# Side-chain replacements in a nanobody designed against a bacterial peroxiredoxin

Target, a bacterial thioredoxin-dependent peroxiredoxin: MQSGELAPDFELTDQHGTPRSLSGLLTGGLVVLFFYPAAMTAGCGAENRHFRDLANRFATLGAQPVGVSPDPVDKQSRFAAENSLEFPLLSDRDAEVARGFGVRRGFGPLPVKRHTFVLDRDRRVLHVIRSEFRMAAHADRAIEFLRARN

Starting nanobody: EVQLVESGGGLVQPGGSLRLSCAASGRTDGLIFVGWYRQAPGKGRELVAGIRVYTDKIGYADSVKGRFTISRDNAKNTLYLQMNSLRPEDTAVYYCAFVFDYFTGDEFILITYWGQGTLVTVSS

Backbone model:
């Protein structure tokens, strides 16, 4: 999925058991939707904590981080509690939302690609960050894009 | 360090069965994936069956679905592949692989440990 494309709407359950739709999340402003392969791993922990540490900057720029992974709700809940994560963590158990964004892998070590999408109220993809290895790149490049956008 | 020792290969007639074992020793933390790969002569190594450790999801290559079963004994740190209804096309060296996640403080690295391989020959 590339910049300018229309992102599919979806509904997934967050770490508190609450249904959240992409269109519903976008009523509050821009969404920085980031996909990660597995909660409770060192890389995914670092990525999520970096988004957490930059939460005030995202809020100032009118954007909300939203994480998506194949983990069950209970695992996302523990992950959020252990890392003090307050933004939504969505459970995409079969990775069907990931497939709709073109980030589901086949079978193998990692079920989803580590991609981040900056989305506007119309579900248009404004920017895409692709980094499998640099955990800080997702939040940092999202902020850089949002700042340059004015 | 991780050492992997495969066993259970051999010569079998078409339609026969074999059970492969992979005993792992050493490091256990950070394991994210265990799997069986195979390499036929003159071809690349291909993933045959695997288990994603954190989700327990099992996957198979289309060519082996319904015939092969992967399983794991966590207490013995051993990975198995039950191969039924074997075909000449299954002839290959079979390798087990244990894949670990390591985070350096800035990026993550996948580290894959391989066994030495066990030969499976299916011929009439």
């Amino acid at each position: 999925m590339q910049s300018g494309e229309l992102a599919p709407d979806f509904e997934l359950t967050d770490q508190h058991g609450t249904p959240r739709s992409l269109s519903g999340l976008l009523t509050g402003g821009l969404v920085v939707l980031f996909f990660y392969p597995a909660a409770m791993t060192a890389g995914c922990g670092a990525e999520n904590r970096h988004f957490r540490d930059l939460a005030n900057r995202f809020a100032t720029l009118g954007a909300q981080p939203v994480g998506v992974s194949p983990d069950p709700v209970d695992k996302q809940s523990r992950f959020a509690a252990e890392n003090s994560l307050e933004f939504p963590l969505l459970s995409d158990r079969d990775a069907e939302v990931a497939r709709g964004f073109g980030v589901r892998r086949g079978f193998g070590p990692l079920p989803v690609k580590r991609h981040t999408f900056v989305l506007d109220r119309d579900r248009r993809v404004l920017h895409v960050i692709r980094s499998e290895f640099r955990m800080a790149a997702h939040a940092d490049r999202a902020i850089e894009f949002l700042r340059a956008r004015n | 360090e991780v050492q992997l020792v495969e066993s259970g290969g051999g010569l079998v007639q078409p339609g026969g069965s074999l059970r492969l074992s992979c005993a792992a020793s050493g490091r256990t933390d950070g394991l994210i994936f265990v799997g069986w790969y195979r390499q036929a002569p003159g071809k690349g190594r291909e993933l045959v069956a695997g288990i994603r450790v954190y989700t327990d999801k099992i996957g198979y290559a289309d060519s082996v679905k319904g015939r092969f079963t992967i399983s794991r004994d966590n207490a013995k740190n051993t990975l198995y592949l039950q191969m039924n209804s074997l075909r000449p096309e299954d002839t290959a060296v079979y390798y087990c692989a244990f894949v670990f996640d390591y985070f350096t403080g800035d990026e993550f690295i996948l580290i894959t440990y391989w066994g030495q391989g066990t030969l499976v020959t299916v011929s009439s």

Residues are numbered sequentially along each chain, not by an antibody scheme. The site comprised the target's loop from Gly106 to Pro111, the segment from Phe133 to Ala136, and a patch around Ala42, Gly43 and Ala46, with Lys75, Arg93 and Asp94 also facing the binder. The nanobody's CDR1, CDR2 and framework met the first loop, while CDR3 reached the Phe133 segment and the alanine patch.

All structures and binding effects described here were computed, and none was measured. Each variant was made from, and compared with, the best design so far, called the template.

## 1. F103L+F108V+I111Y

In CDR3, Phe103 lay against the target's Ala42, Gly43, Ala46 and Met135. Phe108 touched the target's Leu110 and Met135 and was bonded backbone to backbone with Phe133, while Ile111 had no lasting contact. The combination was predicted to be a wash and was not retained.

Leu103 kept the alanines, Val108 kept Met135 and the backbone bond, and Tyr111 stayed free. The binder's Asp106 exchanged its salt bridge to Arg134 for hydrogen bonds to the backbone of Met135 and Ala136, which may have offset the reduced packing.

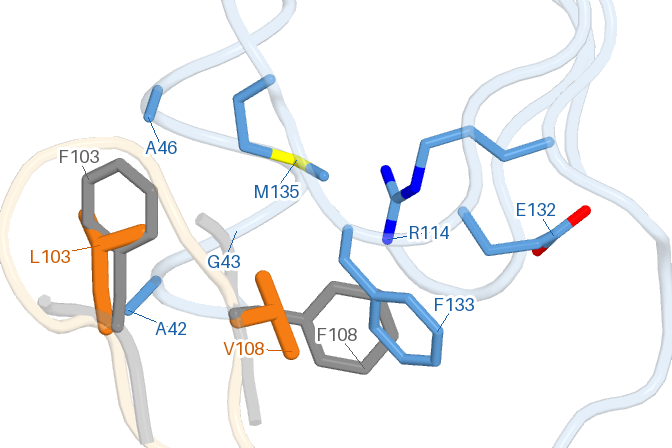
F108V and F103L near target Ala42, Ala46, Phe133 and Met135, with old side chains gray, new ones orange and target residues blue. Dashes in these pictures mark polar contacts in a single prediction; only those that persist from model to model count as bonds in the text.

## 2. R52Q+Y54F+G59S+F103K

In CDR2, Arg52 hydrogen-bonded to the backbone of the target's Gly106 and Gly108 and touched Phe107 and Pro111. Tyr54 met Ala38, Thr41 and Lys75, and Gly59 grazed Phe107. In CDR3, Phe103 covered the alanine patch. The set was computed to be unfavorable for binding.

Gln52 held only Gly108 and Pro111, and Lys103 left the target. Either loss could have outweighed the new packing of Phe54 on Met40 and Ser59 on Phe107.

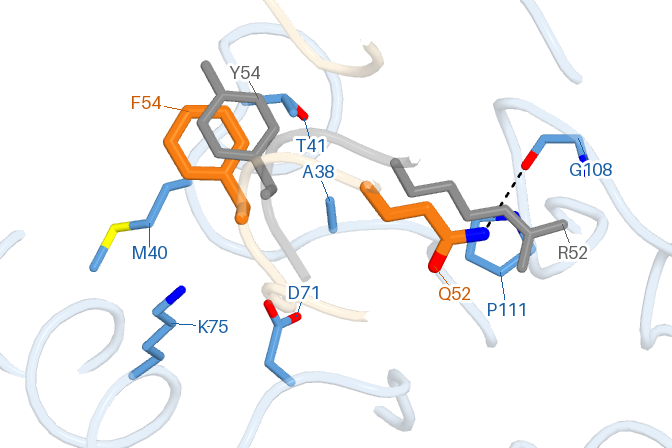
Y54F and R52Q near target Ala38, Met40, Thr41, Gly108 and Pro111.

## 3. F103R

This replacement removed only the binder's ring over Ala42, Gly43, Ala46 and Met135. The variant was expected to show weaker binding than the template.

Arg103 lost that packing and sat near the target's Arg49. An uncovered nonpolar patch and repulsion between like charges probably both contributed, despite a new salt bridge from the binder's Glu107 to Arg134.

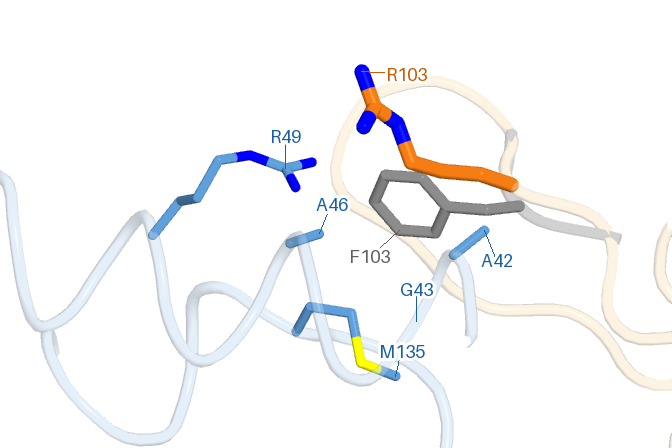
F103R near target Ala42, Ala46, Arg49 and Met135.

## 4. K57R+D101E+F108V

Lys57 in CDR2 only brushed the target's Arg93 and Asp94, as Asp101 in CDR3 did Thr41, Ala42 and Gly43. Phe108 lay on the target's Leu110 and Met135. The variant gave a predicted gain in affinity and became the template.

Arg57 formed a salt bridge with Asp94 and, despite their shared charge, packed on Arg93 and bonded to its backbone. Glu101 reached the Gly43 backbone, and Val108 retained Met135 and the Phe133 bond. The longer reach at 57 and 101 plausibly helped, although no replacement was isolated.

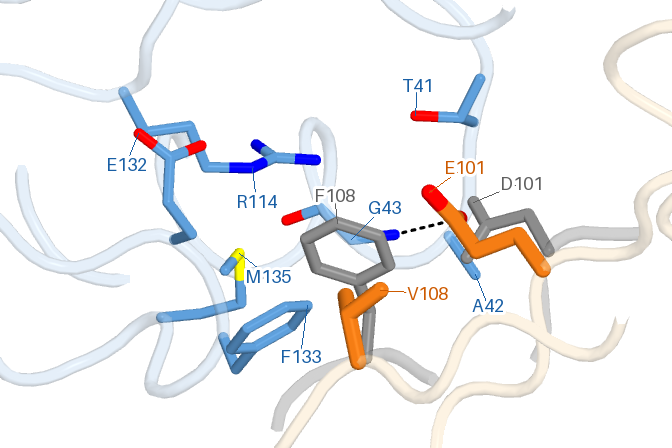
F108V and D101E near target Gly43, Arg114, Phe133 and Met135.

## 5. F33M+Y54F+R57K+V108L

Phe33 in CDR1 rested on the target's Gly108 and Pro109. Tyr54 met Thr41 and Lys75, Arg57 engaged Arg93 and Asp94, and Val108 touched Met135. Modelled binding deteriorated relative to the template.

Met33 and Phe54 preserved their predecessors' contacts. Lys57, however, lost the salt bridge and the packing on Arg93, and Leu108 shifted from Met135 to Phe133. The cost could not be assigned to any one change.

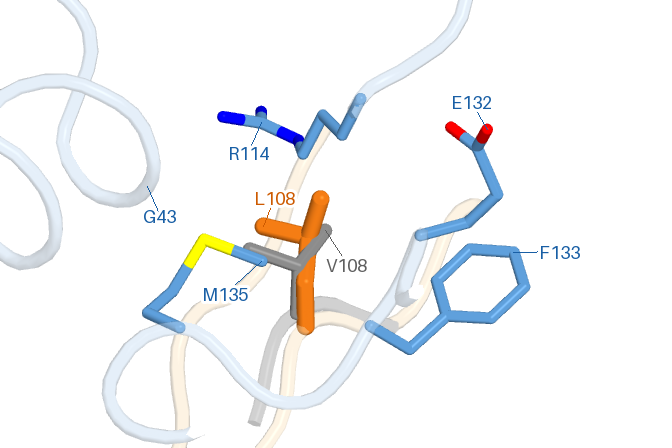
V108L near target Phe133 and Met135.

## 6. F103I

The template's Phe103 contacted the target's Ala42, Ala46 and Met135. With isoleucine there, the binder was predicted to engage the target less readily.

Ile103 touched only Ala42. Hydrophobicity alone was evidently insufficient, perhaps because a side chain branched close to the backbone could not extend across the patch to Ala46.

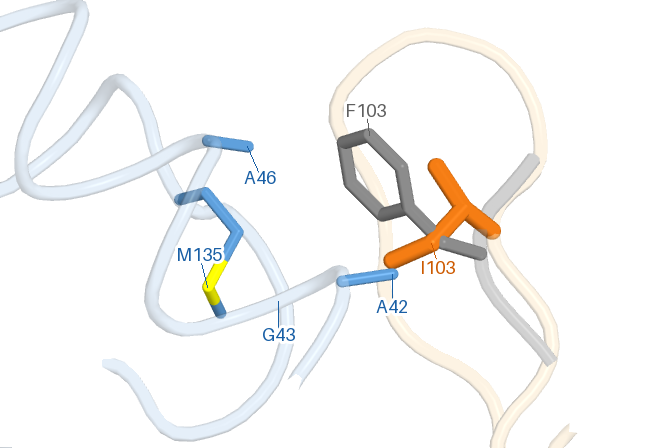
F103I near target Ala42, Ala46 and Met135.

## 7. T28L+R57K+F103G+V108F

Thr28 in CDR1 had no stable contact, and Arg57 engaged the target's Arg93 and Asp94. Phe103 covered the alanines and shared Met135 with Val108. In the calculation these replacements were likely a wash, and the template stood.

Leu28 and Gly103 made no contact, and Lys57 merely lay near Arg93. Phe108, however, spread over Ala42, Gly43 and Met135. Its ring appeared to occupy part of the surface vacated by residue 103, which may explain why losing that side chain was tolerated.

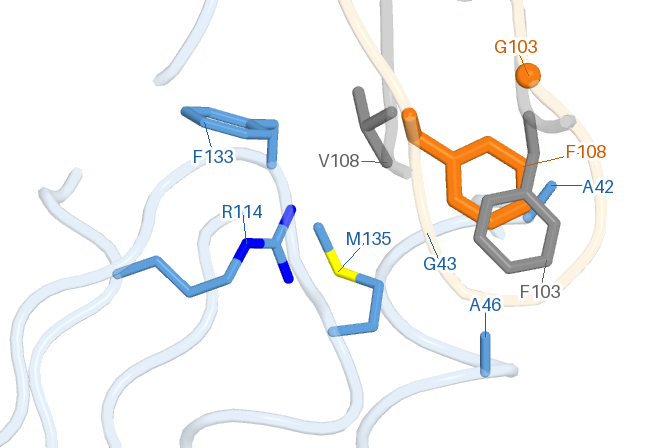
V108F and F103G near target Ala42, Gly43, Ala46 and Met135.

## 8. F33L+R52T+V108L

Phe33 and Arg52 together held the target's loop from Gly106 to Pro111, and Val108 lay on Met135. The combination was computed to be strongly unfavorable for binding.

Thr52 kept Gly108 and Pro111 but lost the Gly106 bond, and the binder's Val99 left Pro109. Leu33 preserved its contacts and Leu108 added packing on Phe133. Shrinking both loop-facing residues may have loosened the fit, but the contacts did not explain so large a decline.

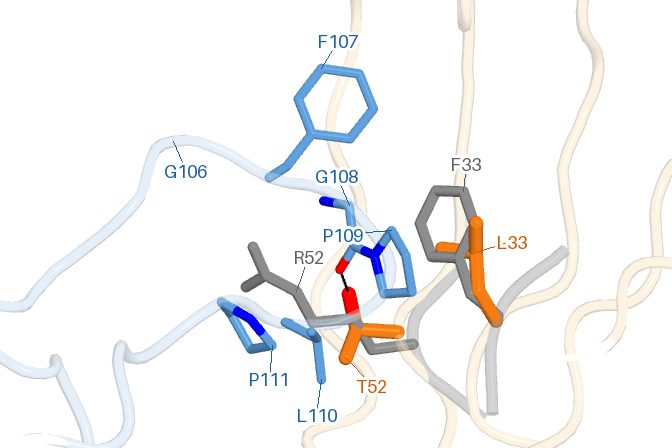
R52T and F33L beside the target loop from Gly106 to Pro111.

## 9. T28L+R57K+V108P+I111R

Thr28 and Ile111 had no regular partners, Arg57 engaged the target's Arg93 and Asp94, and Val108 was backbone-bonded to Phe133. The variant was expected to bind far more weakly than the template.

No reliable pose emerged, so its contacts were unknown. Proline lacks an amide hydrogen and restricts the backbone, making disruption of the Phe133 pairing a plausible, though unisolated, cause.

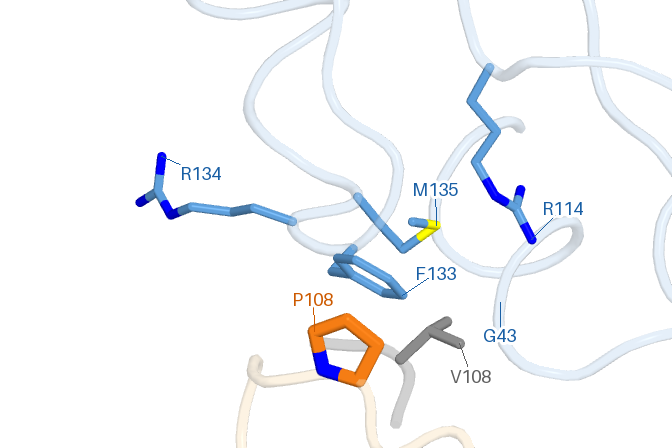
V108P, laid onto the earlier design's pose, near target Phe133, Arg134 and Met135.

## 10. F33W

This replacement enlarged the CDR1 ring resting on the target's Gly108 and Pro109. The result was a predicted loss of affinity.

Trp33 kept that packing and added hydrogen bonds to the backbone of Phe107 and Gly108. The contacts therefore offered no explanation, although the bulkier indole may have fitted with strain.

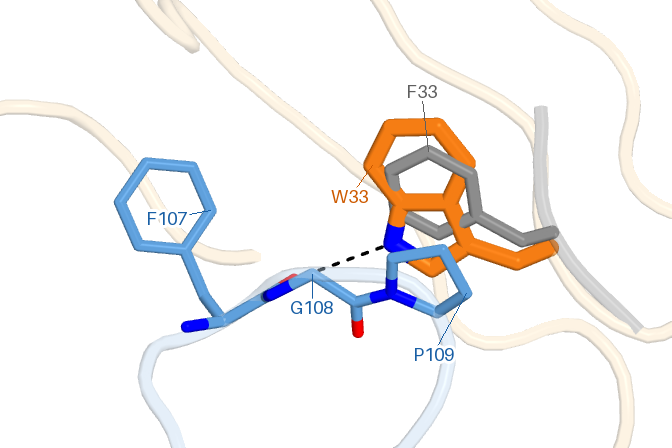
F33W near target Phe107, Gly108 and Pro109.

## 11. V108S

Val108 combined packing on the target's Met135 with the backbone bond to Phe133. With serine in its place, modelled binding deteriorated sharply.

Ser108 retained the bond but lost Met135, and the neighboring Glu107 lost its contact with Phe133. This single replacement suggested that the backbone pairing needed the support of a nonpolar side chain.

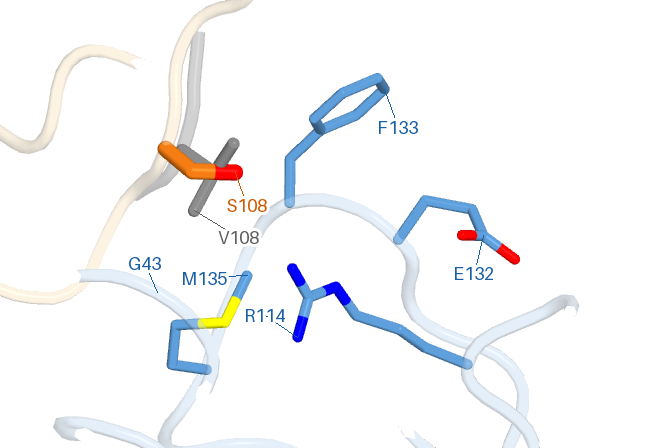
V108S near target Phe133 and Met135.

## 12. F33Q+Y54R+D106E

Phe33 lay on the target's Gly108 and Pro109, Tyr54 met Thr41 and Lys75, and Asp106 in CDR3 skimmed Phe133 to Met135. The altered binder was predicted to bind less readily.

Gln33 and Arg54 kept the old contacts and added Phe107 and Ala38, respectively, while Glu106 paired with the Met135 backbone. These gains did not account for the outcome. Putting polar side chains in place of aromatic rings may have made burial more costly.

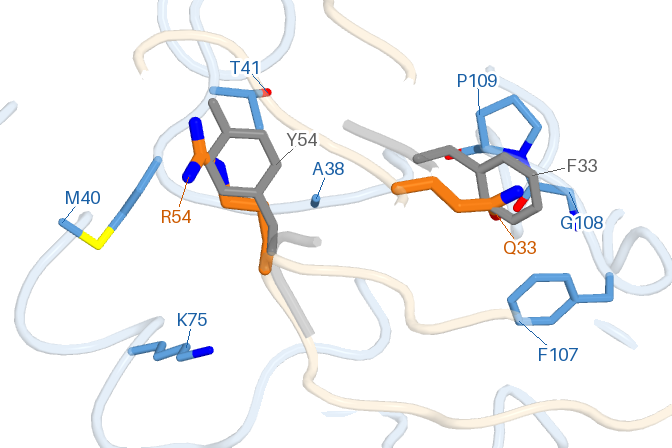
Y54R and F33Q near target Ala38, Thr41, Lys75 and Phe107 to Pro109.

## 13. L110F

The binder's Leu110, in CDR3, touched the target's own Leu110. Its replacement by phenylalanine was predicted to make little difference and was not retained.

Phe110 kept that contact and also reached Phe133. The position seemed to accommodate either hydrophobic side chain without rewarding extra bulk.

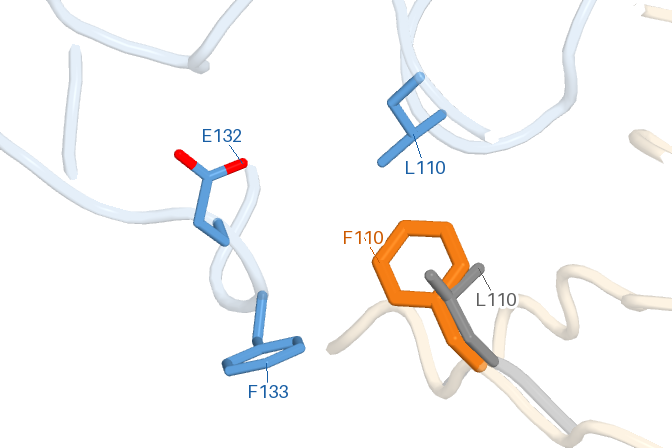
L110F near target Leu110 and Phe133.

## 14. T55S

Thr55 in CDR2 made only glancing contact with the target's Asp71. Serine was computed to be favorable for binding, and this variant became the template.

Ser55 had no persistent contact. The binder's Tyr54 regained Ala38, but Arg57 lost its salt bridge, Val99 left Pro109, and the two Leu110 residues separated. The contacts did not explain the gain; removing a methyl group perhaps let CDR2 settle differently.

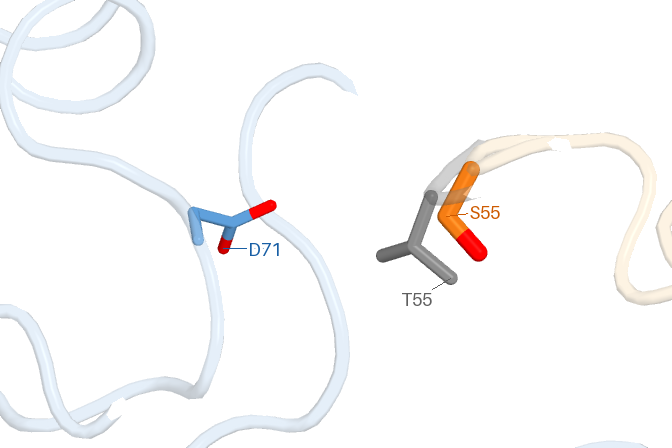
T55S near target Asp71.

## 15. R52Y

In this template, Arg52 bonded to the backbone of the target's Gly108 and touched Pro111. The tyrosine variant was expected to show weaker binding.

Tyr52 kept both interactions and added packing on Phe107, Gly108 and Pro109, while the binder's Asp56 formed a salt bridge with Lys75. The broader contact left the setback unexplained.

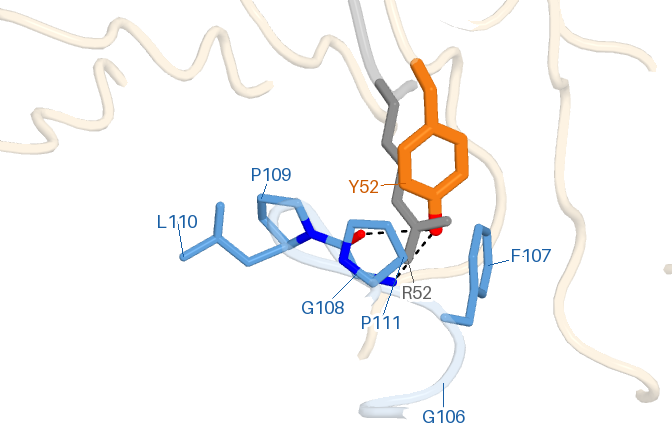
R52Y beside the target loop from Gly106 to Pro111.

## 16. T28L+I58T+F103L+I111R

Thr28, Ile58 in CDR2 and Ile111 had no lasting contacts, whereas Phe103 touched the target's Ala42, Ala46 and Met135. The variant gave a predicted affinity gain and became the template.

Leu28, Thr58 and Arg111 likewise stayed free. Leu103 kept both alanines but released Met135, and the binder's Asp106 packed on Arg134 and Met135 and bonded to the Met135 backbone. A similar shift had accompanied Leu103 in variant 1, so leucine may have made room for Asp106, though its contribution was never isolated.

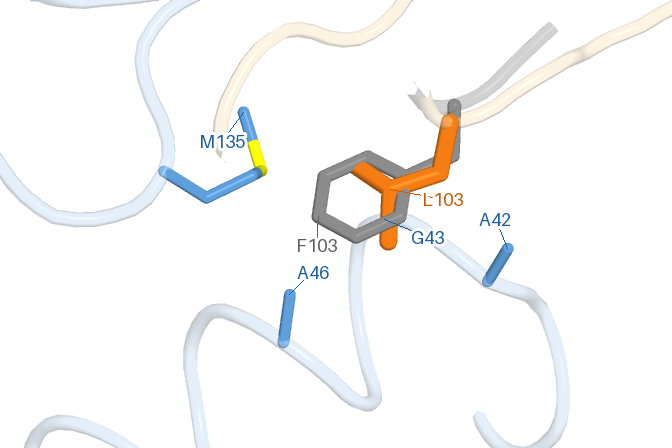
F103L near target Ala42, Ala46 and Met135.

## 17. R52Y

Arg52 now bonded to the backbone of the target's Gly106 and Gly108 and touched Pro111. With tyrosine substituted, modelled binding held steady, and the template was kept.

Tyr52 lost the Gly106 bond but packed on Gly108 and Pro109 as well as Pro111. The binder's Ile32 reached Thr41, and Tyr54 reached Ala39 and Met40. Set beside variant 15, this suggested that the cost of tyrosine depended on the surrounding sequence.

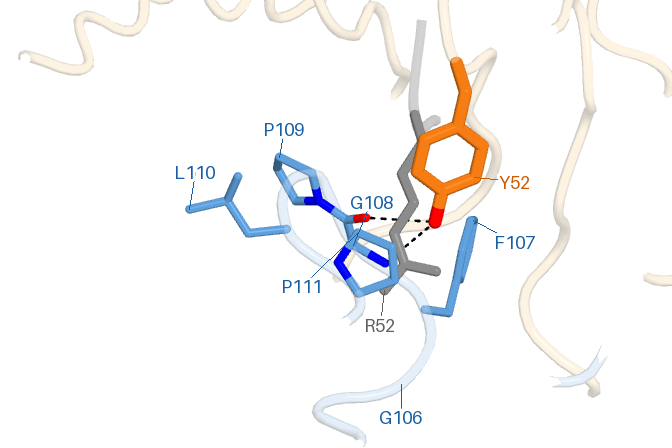
R52Y near target Gly106, Gly108, Pro109 and Pro111.

## The final design and the preferences of the site

The best design overall was variant 16: EVQLVESGGGLVQPGGSLRLSCAASGRLDGLIFVGWYRQAPGKGRELVAGIRVYSDRTGYADSVKGRFTISRDNAKNTLYLQMNSLRPEDTAVYYCAFVFEYLTGDEVILRTYWGQGTLVTVSS

It carried T28L+T55S+K57R+I58T+D101E+F103L+F108V+I111R. Its interface was modelled with confidence, and its predicted binding was far better than that of the starting nanobody.

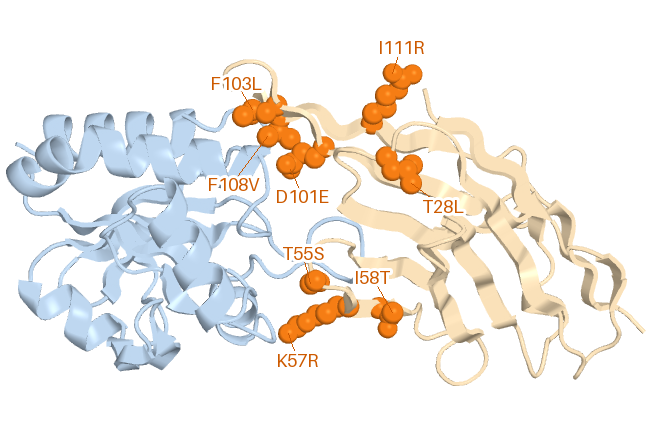
The final complex, with the target pale blue, the binder pale orange and side chains that differ from the start as orange spheres.

In CDR3, the predictions favored nonpolar side chains of suitable shape. Binder position 108 needed to pair with the target's Phe133 backbone while covering Met135, as valine and phenylalanine did. Serine was very costly there, and proline and leucine appeared only in poorer combinations. At 103, leucine or phenylalanine spanned Ala42 and Ala46, whereas isoleucine and positive charge were disfavored. Glycine was tolerated in a variant where Phe108 covered part of that patch.

On the target's loop from Gly106 to Pro111, the predictions favored keeping the binder's Phe33 and Arg52, with framework Leu47 and Ala61 against Phe107. Tryptophan at 33 was unfavorable, and tyrosine at 52 was at best neutral. Nearby, Tyr54 was retained, and serine was preferred to threonine at 55.

The final model also used polar side chains to reach the target's backbone: Arg57 to Arg93, Glu101 to Ala42 and Gly43, and Asp106 to Met135 and Ala136. Glu101 additionally formed a salt bridge with Arg114. Overall, the predictions favored such backbone bonds beside well-fitted nonpolar packing, while added bulk or a longer list of contacts was no guarantee of improvement.